Interviewer: The target is a putative phosphonate-transporting ATPase from Tetrasphaera jenkinsii, possibly just one domain of it.

Its sequence is: MLRHHIGVVPQEDLIHRQLTARQALRYAAELRFPADVAPGDRLARVEATIAELGLIEHADTVVDRLSGGQRKRTSVAMELLTQPSLLFLDEPTSGLDPGLDKSVMTTLRELATGERTVVVITHSVANLGVCDNVLVLAPGGLVLRST

The starting design, an 81-residue minibinder, is: QLYVRLYRGGEENLSPAMREIIERVAEAFEKRYEEFEEGRMTRREFFREMIRDIREIFVEVFEEHDPSDLAGFFFVFIFPN

Predicted complex (target, then binder):
């Protein structure tokens, strides 16, 4: 049974701050791709992922100078390089202002197309309207909302 | 203690995979919340353990079911009081 490739995006963006977003993604691709993947194919995947996460205009910006939302998208992009079918995000919008919060959640919604499952786990209630399924865990029971 | 049940589309539309996730997550929540309420873990530990439980449950159900039964964007909100 081909299972899946699982990605986990932690709350903290653990990216080398002095690299550009593109550089960080290229290093991550070198570490994560099998040795038999041609270098050109790795670089093509990096560029496709940059586009998928809306990072084209910021890809050559040093991570330390990215906005919180751009850094989050870079962290997500690193996990997307290997095309996971199941992607977990821990508090992905924590600490972002409302505009960046909505932007990140909208991007995550777009990643949940096809057969990919995207799971956001948080104690913040912002932007529930973009989700297909909302599970609220509270004393006295579990609440499910499905769109 | 009062909670709000948010509902759209009806519970009768739940796939077997989604029903299993709900049941197992609810069981994990009840166990962890009891530990938290009795002072056996901090609020931070409760949240971290719930996240770990939820990830393990999704992975296990995902392995046991058709991926299309779970495709989509899920939002799991944990509300300890």
């Amino acid at each position: 049974m081909l299972r899946h490739h699982i990605g986990v995006v932690p709350q903290e963006d653990l990216i080398h701050r002095q690299l550009t977003a593109r550089q960080a993604l290229r290093y991550a691709a070198e570490l994560r791709f099998p040795a038999d993947v041609a270098p050109g194919d790795r670089l093509a995947r990096v560029e496709a992922t940059i586009a998928e996460l809306g990072l084209i205009e910021h890809a050559d910006t040093v991570v330390d100078r990215l906005s919180g939302g751009q850094r989050k998208r870079t962290s997500v992009a690193m996990e997307l390089l290997t095309q996971p079918s199941l992607l977990f995000l821990d508090e992905p919008t924590s600490g972002l202002d409302p505009g960046l919060d909505k932007s990140v959640m909208t991007t995550l919604r777009e990643l949940a197309t096809g057969e990919r499952t995207v799971v956001v786990i948080t104690h913040s209630v912002a932007n529930l309207g973009v989700c297909d399924n909302v599970l609220v865990l509270a004393p006295g029971g579990l609440v499910l909302r499905s769109t | 203690q009062l909670y709000v049940r948010l509902y759209r589309g009806g519970e009768e539309n739940l796939s077997p995979a989604m029903r299993e996730i709900i049941e197992r997550v609810a069981e994990a929540f009840e166990k962890r919340y009891e530990e938290f309420e009795e002072g056996r873990m901090t609020r931070r530990e409760f949240f971290r353990e719930m996240i770990r439980d939820i990830r393990e449950i999704f992975v296990e159900v995902f392995e046991e079911h058709d991926p299309s039964d779970l495709a989509g964007f899920f939002f799991v909100f944990i509300f300890p009081n």

Where does it sit?

Designer: Its only strand pairs with the target strands around V120 and L135, while its helices cover nonpolar target residues such as F88, I121 and L137. Every structure and outcome here is computed, not measured.

Interviewer: Binder F79 ends that strand, touching target A138 and pairing with L137. Is the F79L variant worth pursuing?

Designer: Yes, predicted binding is far better, and it becomes the baseline. L79 packs against target I121 and L137 and pairs with T122. The strand slips by one residue, so binder F74 takes over F73's place against target M105 and L108. Leucine probably suits this new register.

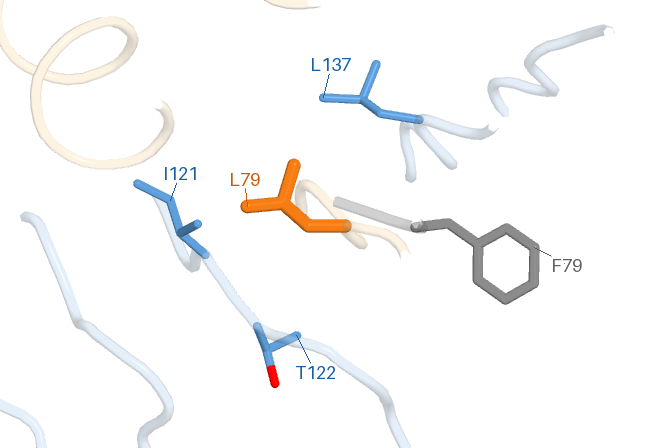
F79L near target I121, T122 and L137, with the old binder overlaid on the new pose, the old side chain gray, the new orange and target residues blue. Here and below, any dashes link polar atoms that lie close in one sampled model; the text counts only contacts that most of the models share.

Interviewer: Binder Y7 grazes target S146, while F75 contacts T117 and V119 and pairs with V118 and V120. Does Y7F/F75Y undermine the baseline?

Designer: Yes, severely, in the prediction. Both new residues merely brush the target, and position 75 loses its backbone pairing. The added hydroxyl may fit poorly there, though Y7F could contribute.

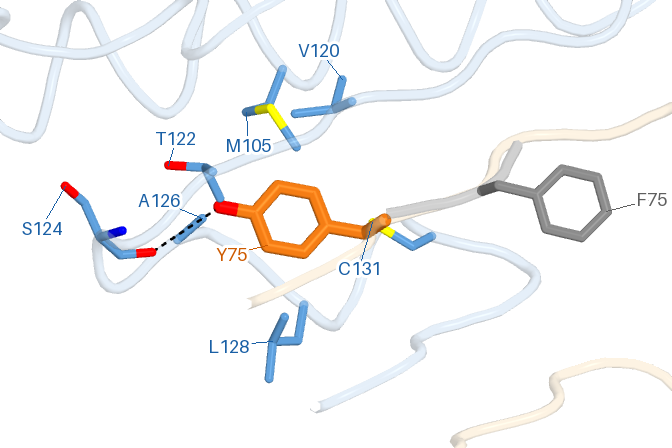
F75Y with target residues including V120, T122 and L128.

Interviewer: Binder F74 nestles among target M105, L108, R109, V118, V120 and C131, and pairs with N133. What's F74P likely to do alongside Y7D, at that lightly touching tyrosine?

Designer: Likely diminish binding greatly. No reliable pose emerges, so there are no contacts to interpret. Proline lacks the backbone NH used in strand pairing, making it a suspect, but the mutations aren't separated.

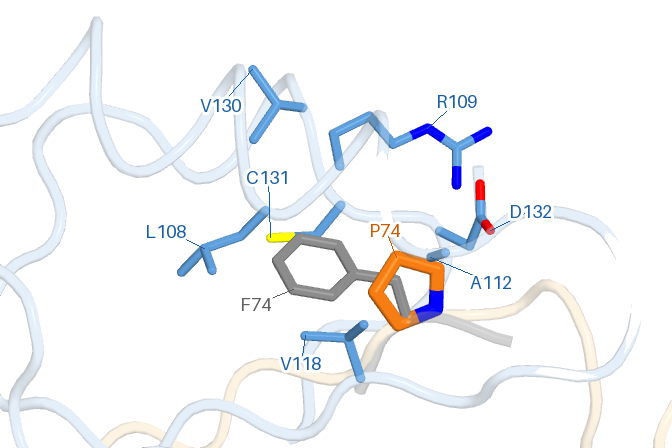
F74P with target residues including L108, R109 and V118.

Interviewer: Binder F62 touches target H4, L86 and T117; F77 touches V119, I121 and L135. Does binding survive F62Y/F77M intact?

Designer: No, it's predicted to weaken. Y62 hydrogen-bonds to the backbone of target S85, but the pose shifts, M77 faces V125, L128 and V136, and binder F74 leaves M105. The strand seems to slip back, and either mutation could be responsible.

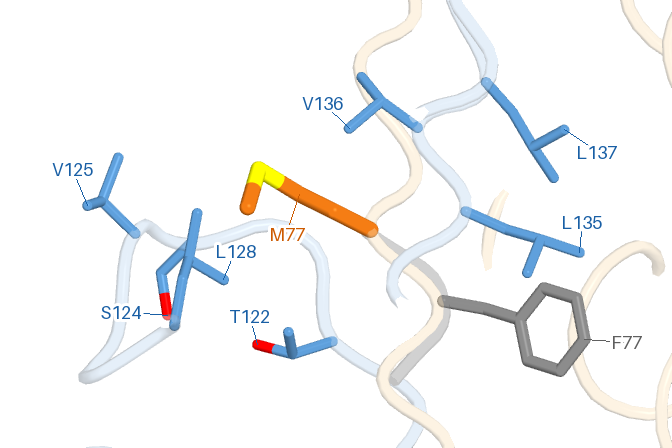
F77M with target residues including V125, L128 and V136.

Interviewer: On the binder's third helix, F58 covers target L86, F88 and V119. Is F58M worth pursuing?

Designer: Not for binding, which is predicted to stay about the same, so F58 remains. Methionine keeps F88 and V119, suggesting a long nonpolar side chain can replace the ring.

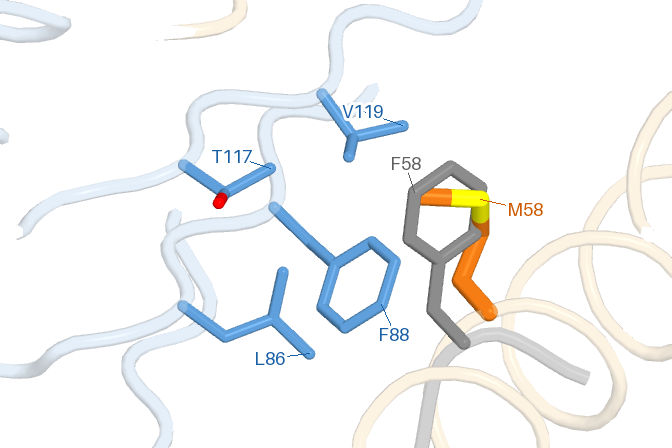
F58M with target L86, F88, T117 and V119.

Interviewer: Binder I51, on the same helix, rests on target I121. Does I51Q undermine the baseline?

Designer: Yes, the model expects weaker binding. Q51 touches I121 and D90, but the pose shifts and binder F74 loses target M105, even as binder R55 gains a salt bridge to D90. A polar amide is probably a poorer partner for I121.

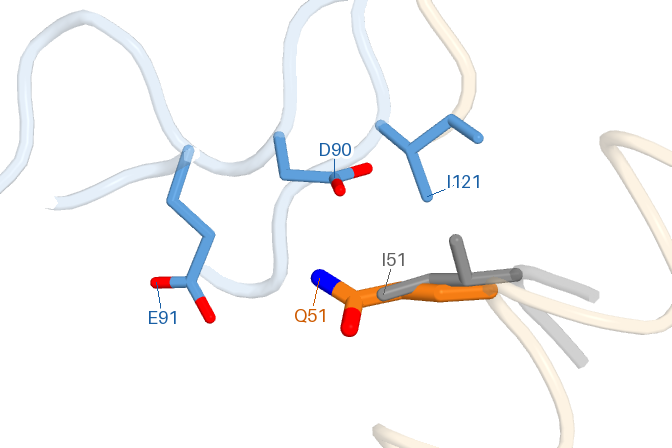
I51Q with target D90, E91 and I121.

Interviewer: Binder R8 skims target D132 and N133, and F58 still covers the L86, F88 and V119 patch. What's R8H/F58V likely to do?

Designer: Likely cut binding sharply. H8 stays marginal, while V58 no longer reaches V119. Valine may be too short, and it suits helices less than methionine does, but R8H could share the blame.

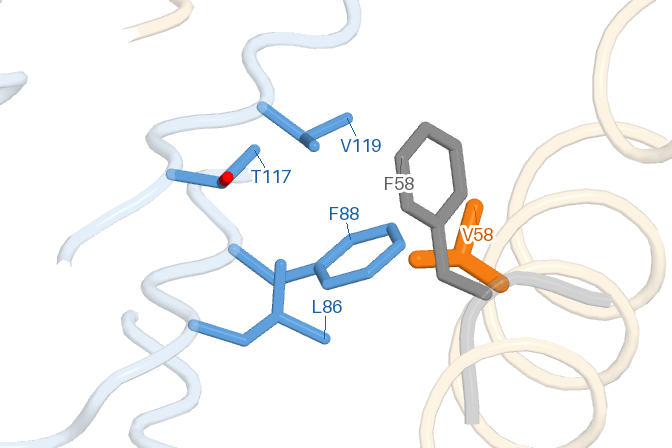
F58V with target L86, F88, T117 and V119.

Interviewer: Binder R5, in a loop, just reaches target L144 and R145. Does binding survive R5Y intact?

Designer: Yes, the prediction is essentially level, and the baseline stands. Y5 lies against target V134, L135 and R145, but that extra packing brings no clear benefit.

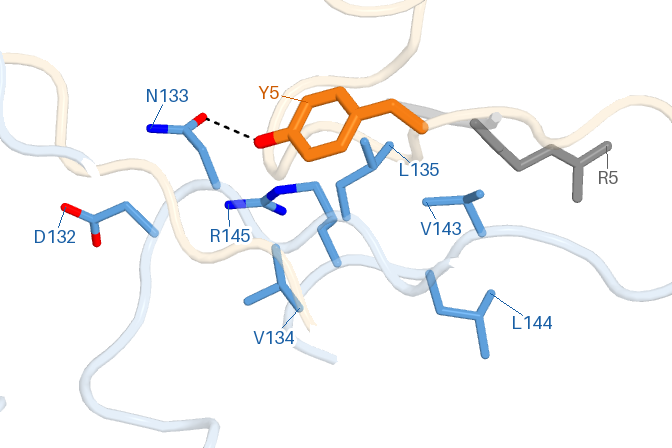
R5Y with target residues including V134, L135 and R145.

Interviewer: Binder I78 contacts target H123, V125, V134 and V136, pairing with L135 and L137. Is I78F worth pursuing?

Designer: No, computed binding is much worse. F78 turns toward target I121 and pairs with T122, while binder F73 displaces F74 at target M105. The ring may be too bulky for isoleucine's place, pushing the strand toward its starting register.

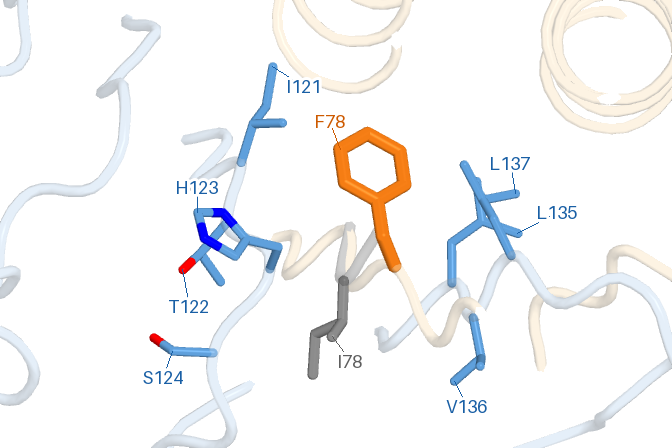
I78F with target residues including I121, H123 and L137.

Interviewer: Binder F77 lies on target V119, I121 and L135, and the terminal N81 brushes H123. Does F77I/N81Q undermine the baseline?

Designer: Yes, modelled binding falls. Q81 has no lasting contact, and I77 moves to target H123, V125, L128 and V136, pairing with L135 and L137. As with M77, losing the ring may unsettle the register, although neither substitution appears alone.

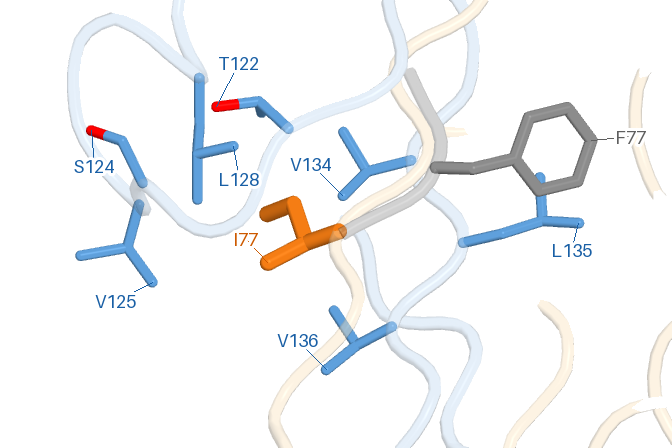
F77I with target residues including V125, L128 and V136.

Interviewer: Binder F74 occupies the pocket by target M105, and F75 lies over T117 and V119. What's F74P/F75M likely to do?

Designer: Likely weaken binding a great deal. P74 keeps a backbone bond to target N133 but none of the packing, and M75 loses its pairing with V118. Together they seem to loosen this end of the strand.

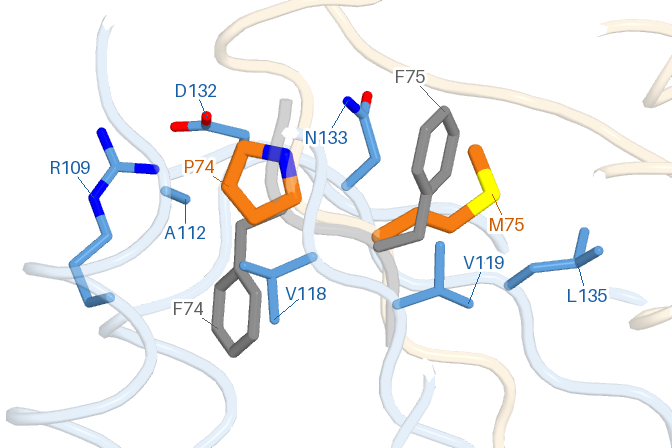
F74P/F75M with target residues including V118, V119 and N133.

Interviewer: Binder R55 leans on target F88, and F73 only pairs with the backbone of V118. Does binding survive R55I/F73M intact?

Designer: Yes, and it's predicted to improve, making this the baseline. Both contacts persist, and binder F29, I51 and G72 gain contacts with target P139, D90 and G114, respectively. Isoleucine may suit F88 better than a charged residue, and position 73 seems not to need a ring in this register. Neither mutation can take sole credit.

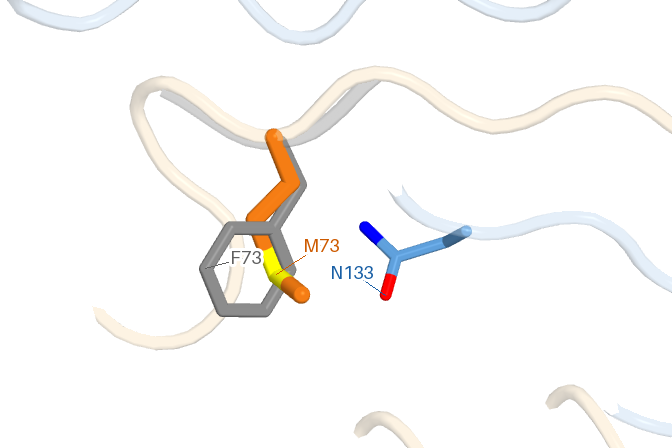
F73M with target N133.

Interviewer: The backbone of binder L70 hydrogen-bonds to target T117, and F74 still fills its pocket. Is L70H/F74P worth pursuing?

Designer: No, the computed loss is large. H70 bonds to T117, but P74 touches target R109, A112 and D132 and misses M105 and L108. Binder M73 also loses its pairing with V118. The vacated pocket is a plausible cause, though L70H may matter too.

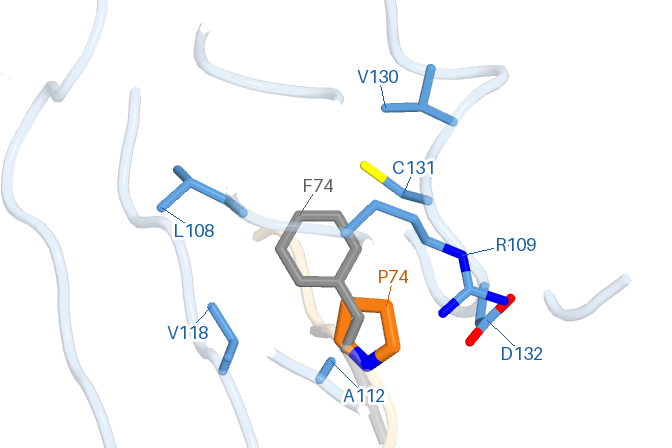
F74P with target residues including R109, A112 and D132.

Interviewer: Binder F47, on the third helix, meets target E91, I121, T122 and H123. Does F47W undermine the baseline?

Designer: Yes, predicted binding drops. W47 keeps those neighbors and adds a hydrogen bond to target D90, so the contacts don't explain the loss.

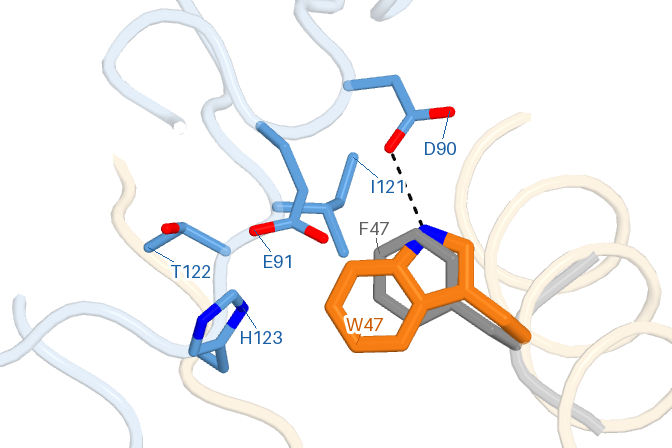
F47W with target D90, E91, I121, T122 and H123.

Interviewer: Binder P80, just past the strand, hardly touches target H123 and L137. What's P80I likely to do to binding?

Designer: Likely very little, so proline stays. I80 packs against target V136 and A138 and pairs with L137, while binder N81 loses H123. Those changes may offset each other.

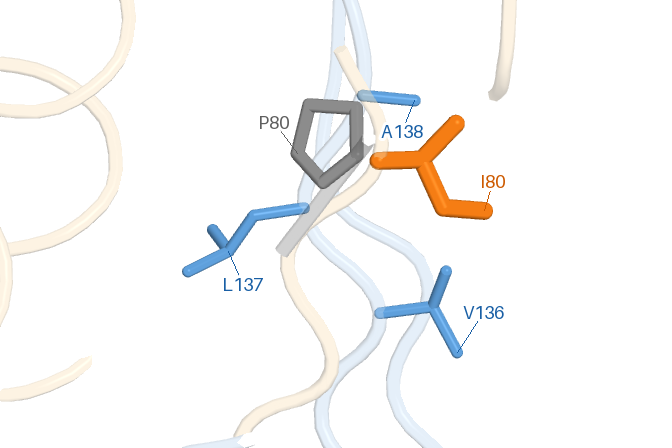
P80I with target V136, L137 and A138.

Interviewer: Binder L79 packs against target I121 and L137 and pairs with T122, beside that loosely placed P80. Does binding survive L79S/P80I intact?

Designer: No, it's expected to weaken greatly. S79 loses the packing and pairs with L137 instead, and I80 only grazes target P139. Since P80I alone is about neutral, suspicion falls on serine or the combination.

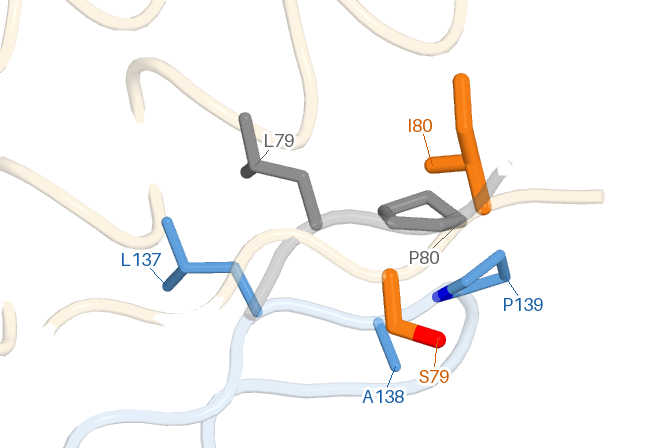
L79S/P80I near target L137, A138 and P139, with the old binder overlaid on the new pose.

Interviewer: Is L79S worth pursuing alone, replacing that same leucine against target I121 and L137?

Designer: No, predicted binding is worse, though the drop is smaller than with the pair. The pose shifts, and S79 pairs with L137 as F79 originally does. Leucine's size and shape seem to hold the register in a way that neither small, polar serine nor phenylalanine does.

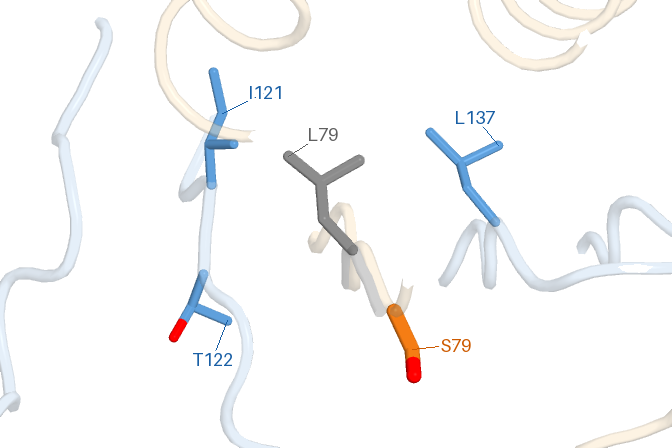
L79S with target I121, T122 and L137.

Interviewer: Binder F74 sits by target M105 and L108, and F77 covers V119, L135 and L137. Does F74P/F77A undermine the baseline?

Designer: Yes, heavily, by the prediction. The pose shifts, leaving P74 against target A112 and D132 and A77 against C131, and binder I22 and A26 lose target L142. Removing both rings probably strips the strand of its anchors, though their shares are unclear.

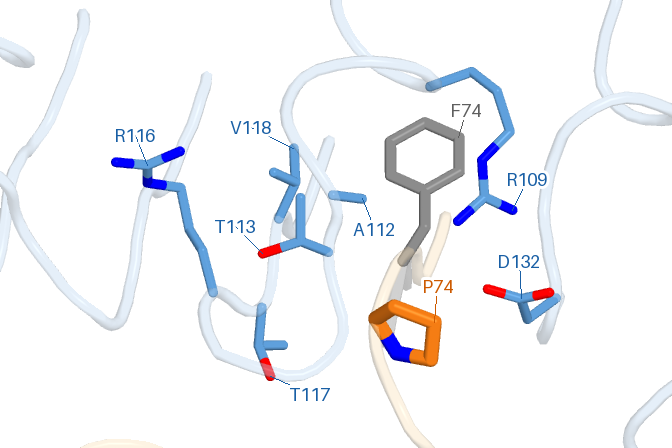
F74P with target residues including A112, V118 and D132.

Interviewer: Which design comes out best overall?

Designer: The one carrying R55I/F73M/F79L, with a confidently modelled interface and far better predicted binding than the start.

Its sequence is: QLYVRLYRGGEENLSPAMREIIERVAEAFEKRYEEFEEGRMTRREFFREMIRDIIEIFVEVFEEHDPSDLAGMFFVFILPN

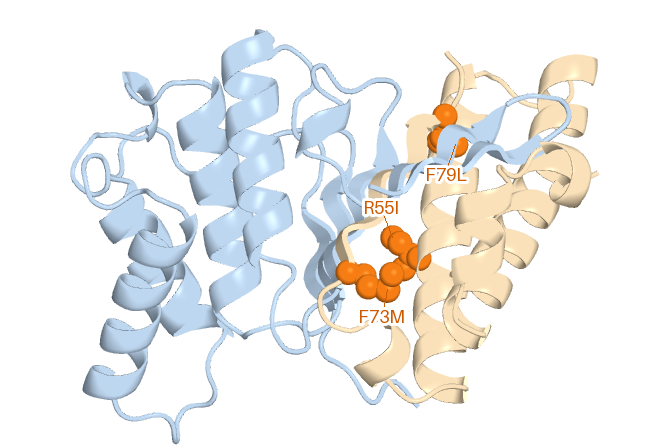
The final complex, with the target pale blue, the binder pale orange and side chains that differ from the start as orange spheres.

Interviewer: So what does this target want from a binder?

Designer: The predictions favor a nonpolar strand, binder residues 73 to 79, paired with target strands on both sides and held in one register. F74 fills the pocket by target M105 and L108, F75 and F77 cover V119, V76 meets V120, and branched I78 fits against V125 and V136. Leucine at 79, against target I121 and L137, gives the clearest single gain.

On the binder's helices, they favor phenylalanine over tryptophan at 47, nonpolar isoleucine at 51, and phenylalanine or methionine at 58, near target F88. Isoleucine at 55 helps as a pair with methionine at 73. Binder I22 and F29 add cover over target L142 and L137.

They disfavor polar residues at 51 and 79 and a ring at 78. Every variant with proline at 74 fares far worse, and those replacing F75 or F77 also lose ground, though always with a second mutation. Extra contacts at 5 or 80 bring no predicted gain, and a new hydrogen bond or salt bridge doesn't rescue a design whose strand has slipped.